Q: How does a nanobody grip a surface where an acidic strand, with backbone groups free to pair, lies beside a helix of mixed charged and nonpolar side chains? The target is a UspA domain protein from Thermodesulfobacteriota.

Target sequence: MDTINMKMLVAFDGSENSFKAINYVGGVARNCAGCEIVLLYVERLPDKDLFSDDKSWKDQCEKNEHDITIKLTEARKKLVSMGVSEEEVEVEYFASCKSPFHETDVCSTGRSIGMDILRLREEGGYGTIVIGRRGVSKAEEFLFGSVSTKVVQSAVDCTVWVVS

Starting nanobody: QVQLVESGGGLVQAGGSLRLSCAASRPRLVAPGVAWFRRAPGKEREFVAAINLSEGTTYYADSVKGRFTISRDHAKNTVSLQMNSLRPEDTAVYYCAIDFDFTGDFGASRFTYWGQGTRVTVSA

A: It has to match charge, hydrogen bonding and shape together. All structures and binding effects here are inferred by computation, not measured. Numbering runs sequentially along each chain, without an antibody scheme, and substitutions are always in the nanobody.

Q: S54→I replaces a CDR2 serine that has a backbone hydrogen bond with target H66. What is the consequence for binding?

A: Enhanced binding is predicted, making this mutant the current lead. I54 rests against target H66, T69 and I70, probably giving that helix a better nonpolar partner. Elsewhere, binder D101 gains a salt bridge with target R76, and binder H74 stops packing against target H102.

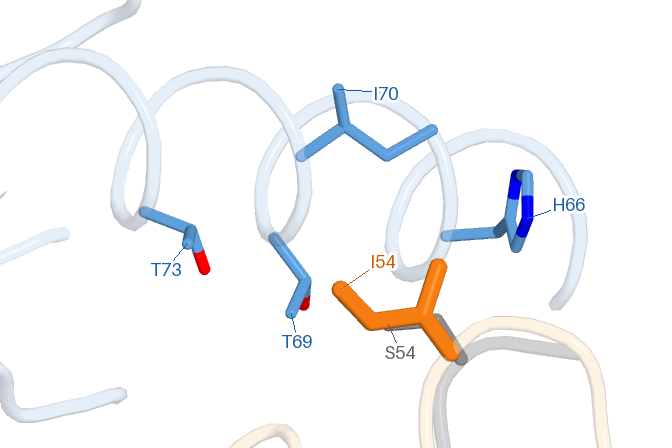
S54→I beside target H66, T69, I70 and T73, with the old side chain gray, the new one orange and target residues blue. The close-ups each come from a single predicted structure, whose polar contacts are dashed; the discussion ignores those that don't recur across predictions.

Q: How would you rate A108→P/S109→E, at two CDR3 positions without steady target contact?

A: Most likely beneficial, and both are carried forward. Neither new residue engages the target, the bridge to target R76 goes, and binder R26 sits near the like charge of target K7. The contacts do not explain the predicted gain.

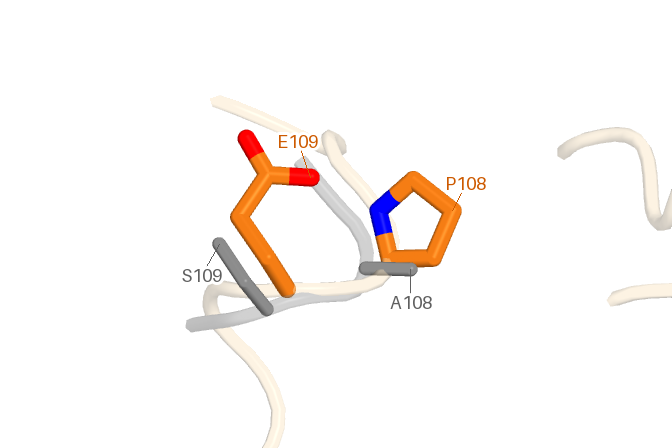
A108→P/S109→E, with no target residue close enough to draw.

Q: In CDR1, V30 pairs its backbone with target V91 and touches V91, E92 and Y93. In CDR3, T112 touches target E87. How does V30→S/T112→S fare against the current lead?

A: It is predicted to fare far worse, with no reliable bound arrangement. Serine may be too small and polar to replace valine against the strand, though the two substitutions are not separated.

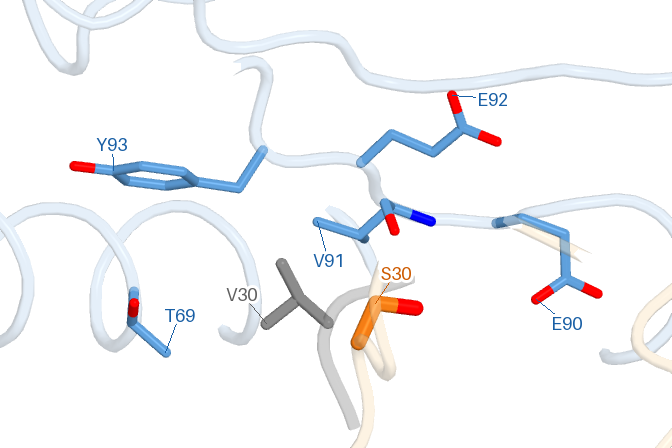
V30→S overlaid on the current lead's pose, near target T69 and E90 through Y93.

Q: R28→W/V30→D changes that valine and a CDR1 arginine, which lies along target E92, Y93 and F94, salt-bridging E92 and pairing backbones with Y93. What happens to binding?

A: Greatly reduced binding is expected, and no convincing complex emerges. Removing a positive charge while adding a negative one plausibly clashes with the acidic strand.

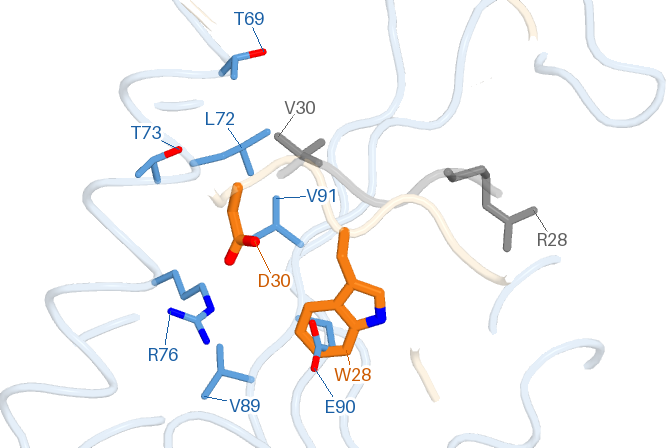
R28→W/V30→D overlaid on the current lead's pose, near target T69, R76, E90 and V91.

Q: R26 in CDR1 touches target E90 and salt-bridges E92, close to K7. How does R26→S/V30→T rate?

A: Very harmful, most likely, with the nanobody's placement uncertain. Threonine keeps valine's shape but adds polarity, and serine cannot form a salt bridge. Either could matter.

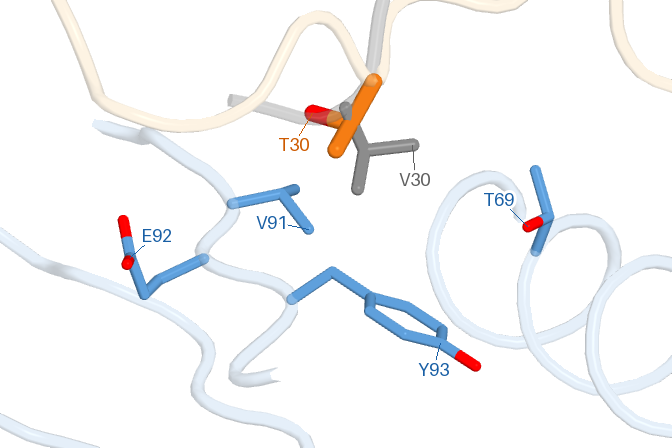
V30→T beside target T69, V91, E92 and Y93.

Q: Y113 in CDR3 hydrogen-bonds to target E90 and the backbone of E87. How does R26→Y/Y113→E compare with the current lead?

A: It fares far worse in the prediction, leaving no dependable contacts to describe. Losing arginine and placing glutamate by target E90 may create repulsion.

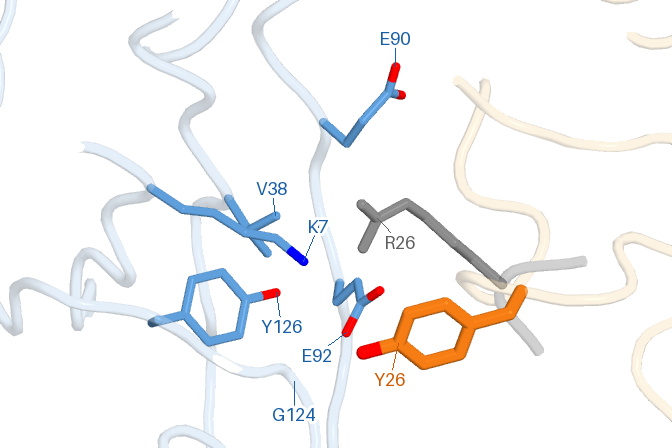
R26→Y overlaid on the current lead's pose, near target K7, E90, E92 and Y126.

Q: D101 in CDR3 touches target K77, near the like charge of E86. What follows from R28→T/D101→N?

A: Much weaker predicted binding, without a settled position on the target. Losing the arginine's salt bridge is a plausible cause, but the asparagine could contribute.

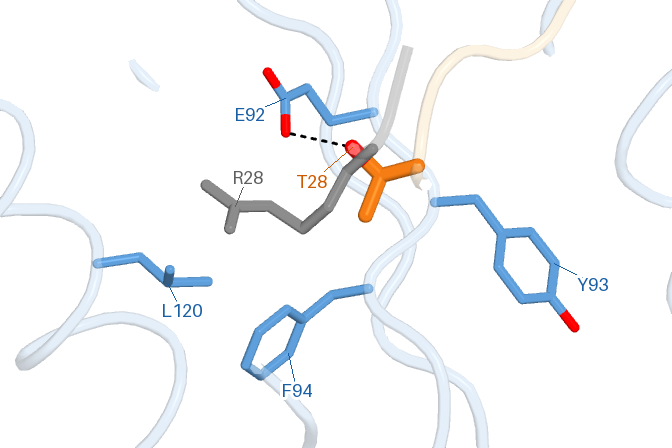
R28→T beside target E92, Y93, F94 and L120.

Q: Rate R26→F, which changes only the arginine contacting target E90 and E92.

A: Most likely very harmful, with no trustworthy complex. This isolates position 26, suggesting that pairing with the acidic strand outweighs any repulsion from target K7.

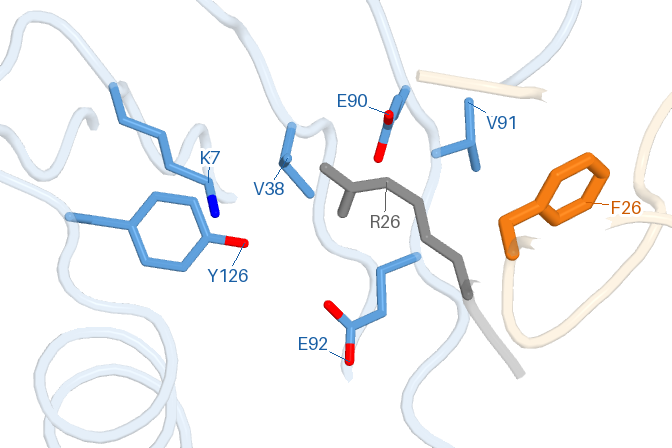
R26→F beside target K7, V38, E90 and E92.

Q: F100 in CDR3 leans on target R76. How does F100→W fare?

A: Far worse, by prediction, and the binding mode is unresolved. Both rings can stack against arginine, so tryptophan's extra bulk may be the difficulty.

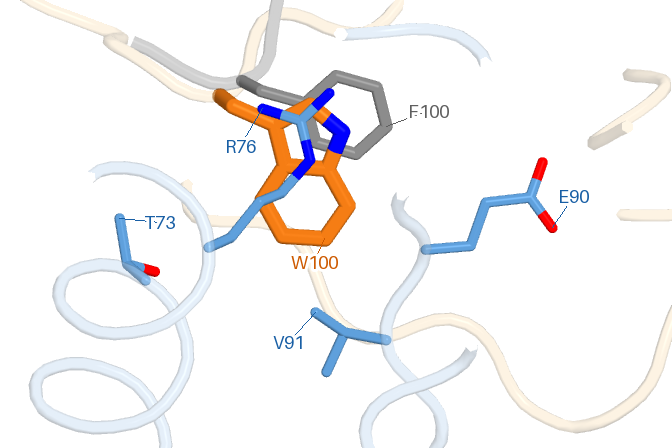
F100→W beside target T73, R76, E90 and V91.

Q: V30→L/Y113→R replaces the valine on the target strand and the tyrosine bonded to target E87 and E90. What is the effect?

A: Sharply reduced binding is predicted, with no clear docking position. Leucine may fit poorly, or arginine may fail to reproduce the tyrosine's contacts despite its complementary charge.

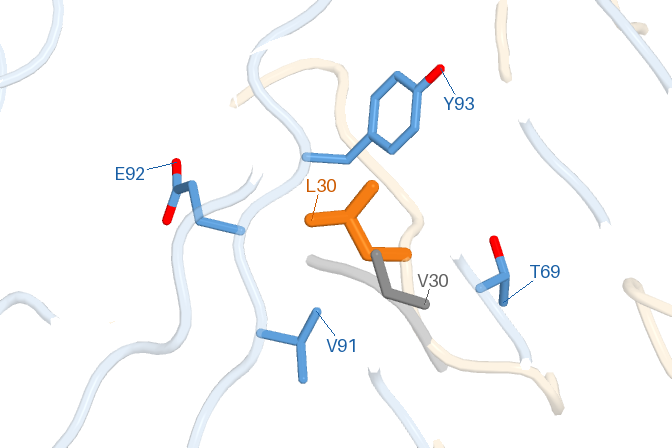
V30→L beside target T69, V91, E92 and Y93.

Q: P27 sits between the CDR1 arginines and has no lasting target contact. How do you rate P27→Y?

A: Very harmful, most likely, and the nanobody cannot be placed reliably. Proline restricts the backbone, so it may hold its neighbours in position.

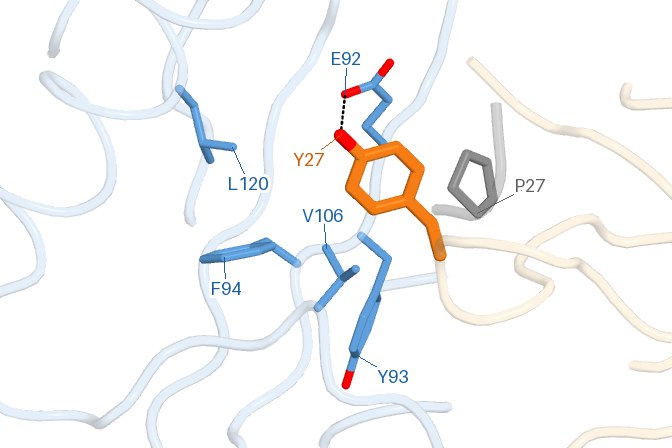
P27→Y near target E92, Y93, F94 and L120.

Q: In the current lead, I54 touches target T69 and I70. How does I54→L compare?

A: It is predicted to fare worse. Leucine keeps target T69 and makes a backbone hydrogen bond with H66, but misses I70, as serine does. Isoleucine's branching probably suits this helix better.

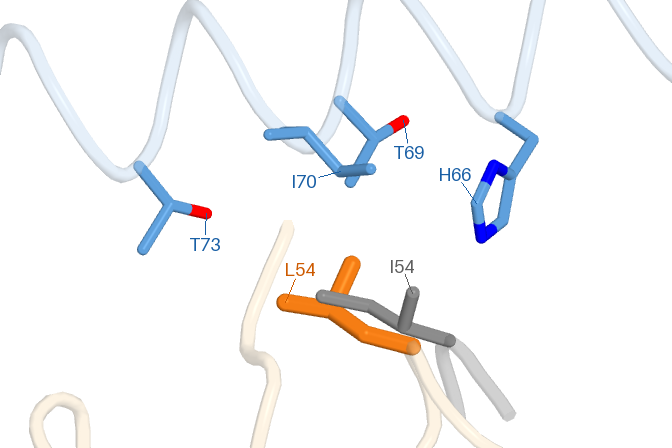
I54→L beside target H66, T69, I70 and T73.

Q: R28→K/D101→A alters the arginine lying along target E92 through F94 and the aspartate at target K77. What does that do?

A: Binding is computed to fall steeply, with no well-defined complex. Positive charge alone may be insufficient at 28, although removing the aspartate could also be responsible.

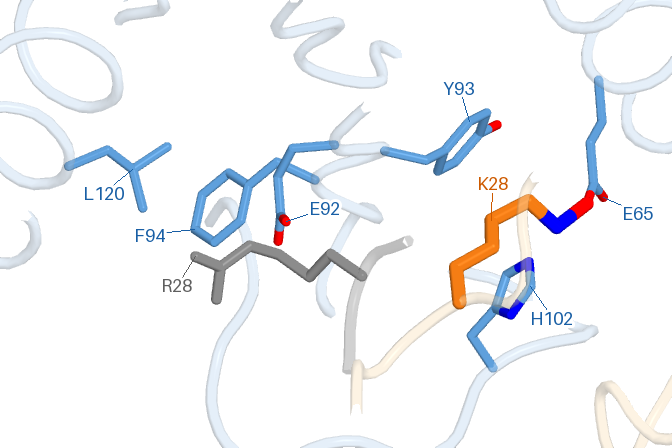
R28→K beside target E92, Y93, F94 and H102.

Q: Neither L53 in CDR2 nor D99 in CDR3 steadily contacts the target. How does L53→I/D99→T rate?

A: Highly beneficial, most likely, and this mutant becomes the current lead. Neither new residue makes steady contact, but two like-charge encounters disappear: binder R26 with target K7, and binder D101 with target E86. The loops may settle differently, though neither substitution can be credited alone.

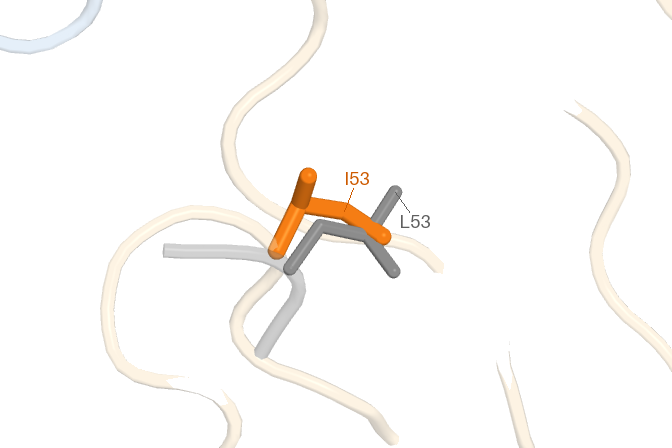
L53→I, with no target residue close enough to draw.

Q: V30 now touches target T69 as well as the strand, and D101 salt-bridges target K77, while R26 and R28 both bridge target E92. How does R26→Q/R28→Y fare?

A: Far worse in the prediction, with no credible bound geometry. Losing both positive partners of target E92 is the likely reason.

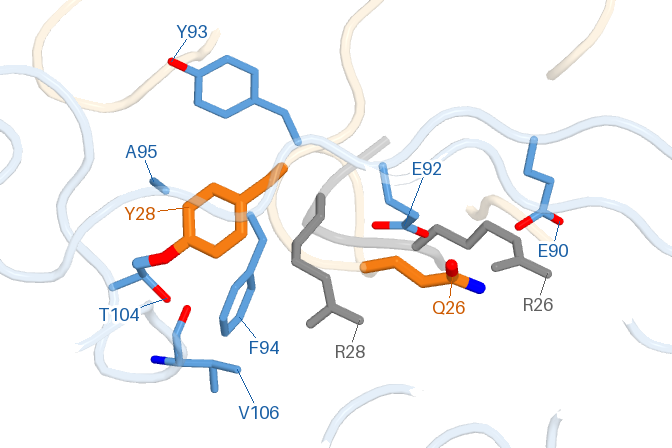
R26→Q/R28→Y beside target E90, E92, Y93 and F94.

Q: V30→Q/D101→Y replaces that strand-bound valine and the aspartate paired with target K77. What is the consequence?

A: Greatly reduced binding is predicted. Q30 keeps the backbone pairing and hydrogen-bonds to target E65 and T69, but no longer packs against V91 or E92. Y101 hydrogen-bonds to target R76 and touches K77 and E86, without the salt bridge. Binder F100 gains contact with target V91, while binder Q1, H74 and Y113 each lose a hydrogen bond. The new contacts apparently cannot repay those losses.

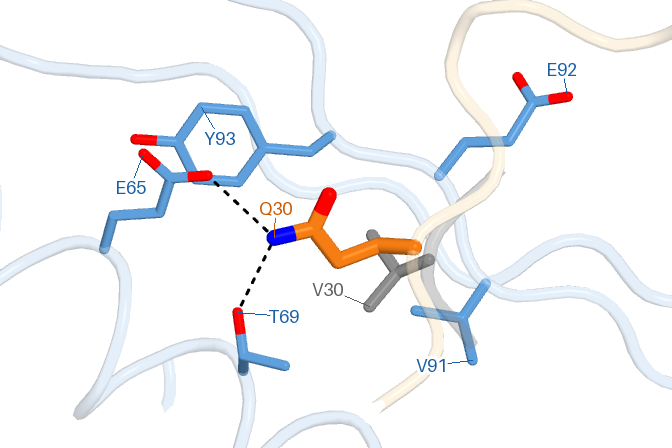
V30→Q beside target E65, T69, V91, E92 and Y93.

Q: Which design ranks highest overall?

A: The one carrying L53→I/S54→I/D99→T/A108→P/S109→E, which has a confidently modelled interface and is predicted to bind far better than the start.

Its sequence: QVQLVESGGGLVQAGGSLRLSCAASRPRLVAPGVAWFRRAPGKEREFVAAINIIEGTTYYADSVKGRFTISRDHAKNTVSLQMNSLRPEDTAVYYCAITFDFTGDFGPERFTYWGQGTRVTVSA

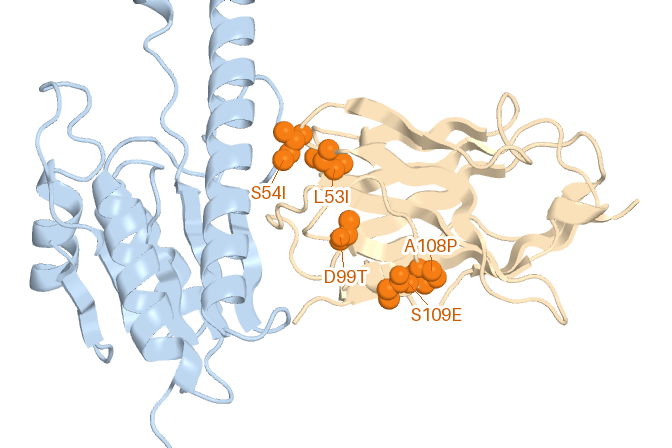
The whole final complex, with the target pale blue, the binder pale orange and side chains that differ from the start as orange spheres.

Q: What does this target want from a binder?

A: The predictions favor a CDR1 that follows the target strand: arginines at 26 and 28 for target E92, proline between them, and compact valine at 30, with backbone pairing to target V91 and Y93. Along the helix, they favor isoleucine at 54 for target T69 and I70, phenylalanine at 100 for R76, and aspartate at 101 for K77. Binder Y113 supplies hydrogen bonds to target E87 and E90. Support for positions 28, 30, 101 and 113 comes only from paired substitutions, as it does for the binder's noncontacting I53 with T99 and P108 with E109.

They disfavor removing the CDR1 arginines or proline, adding acidic groups beside the acidic strand, putting polar or larger side chains at 30, and enlarging the ring at 100.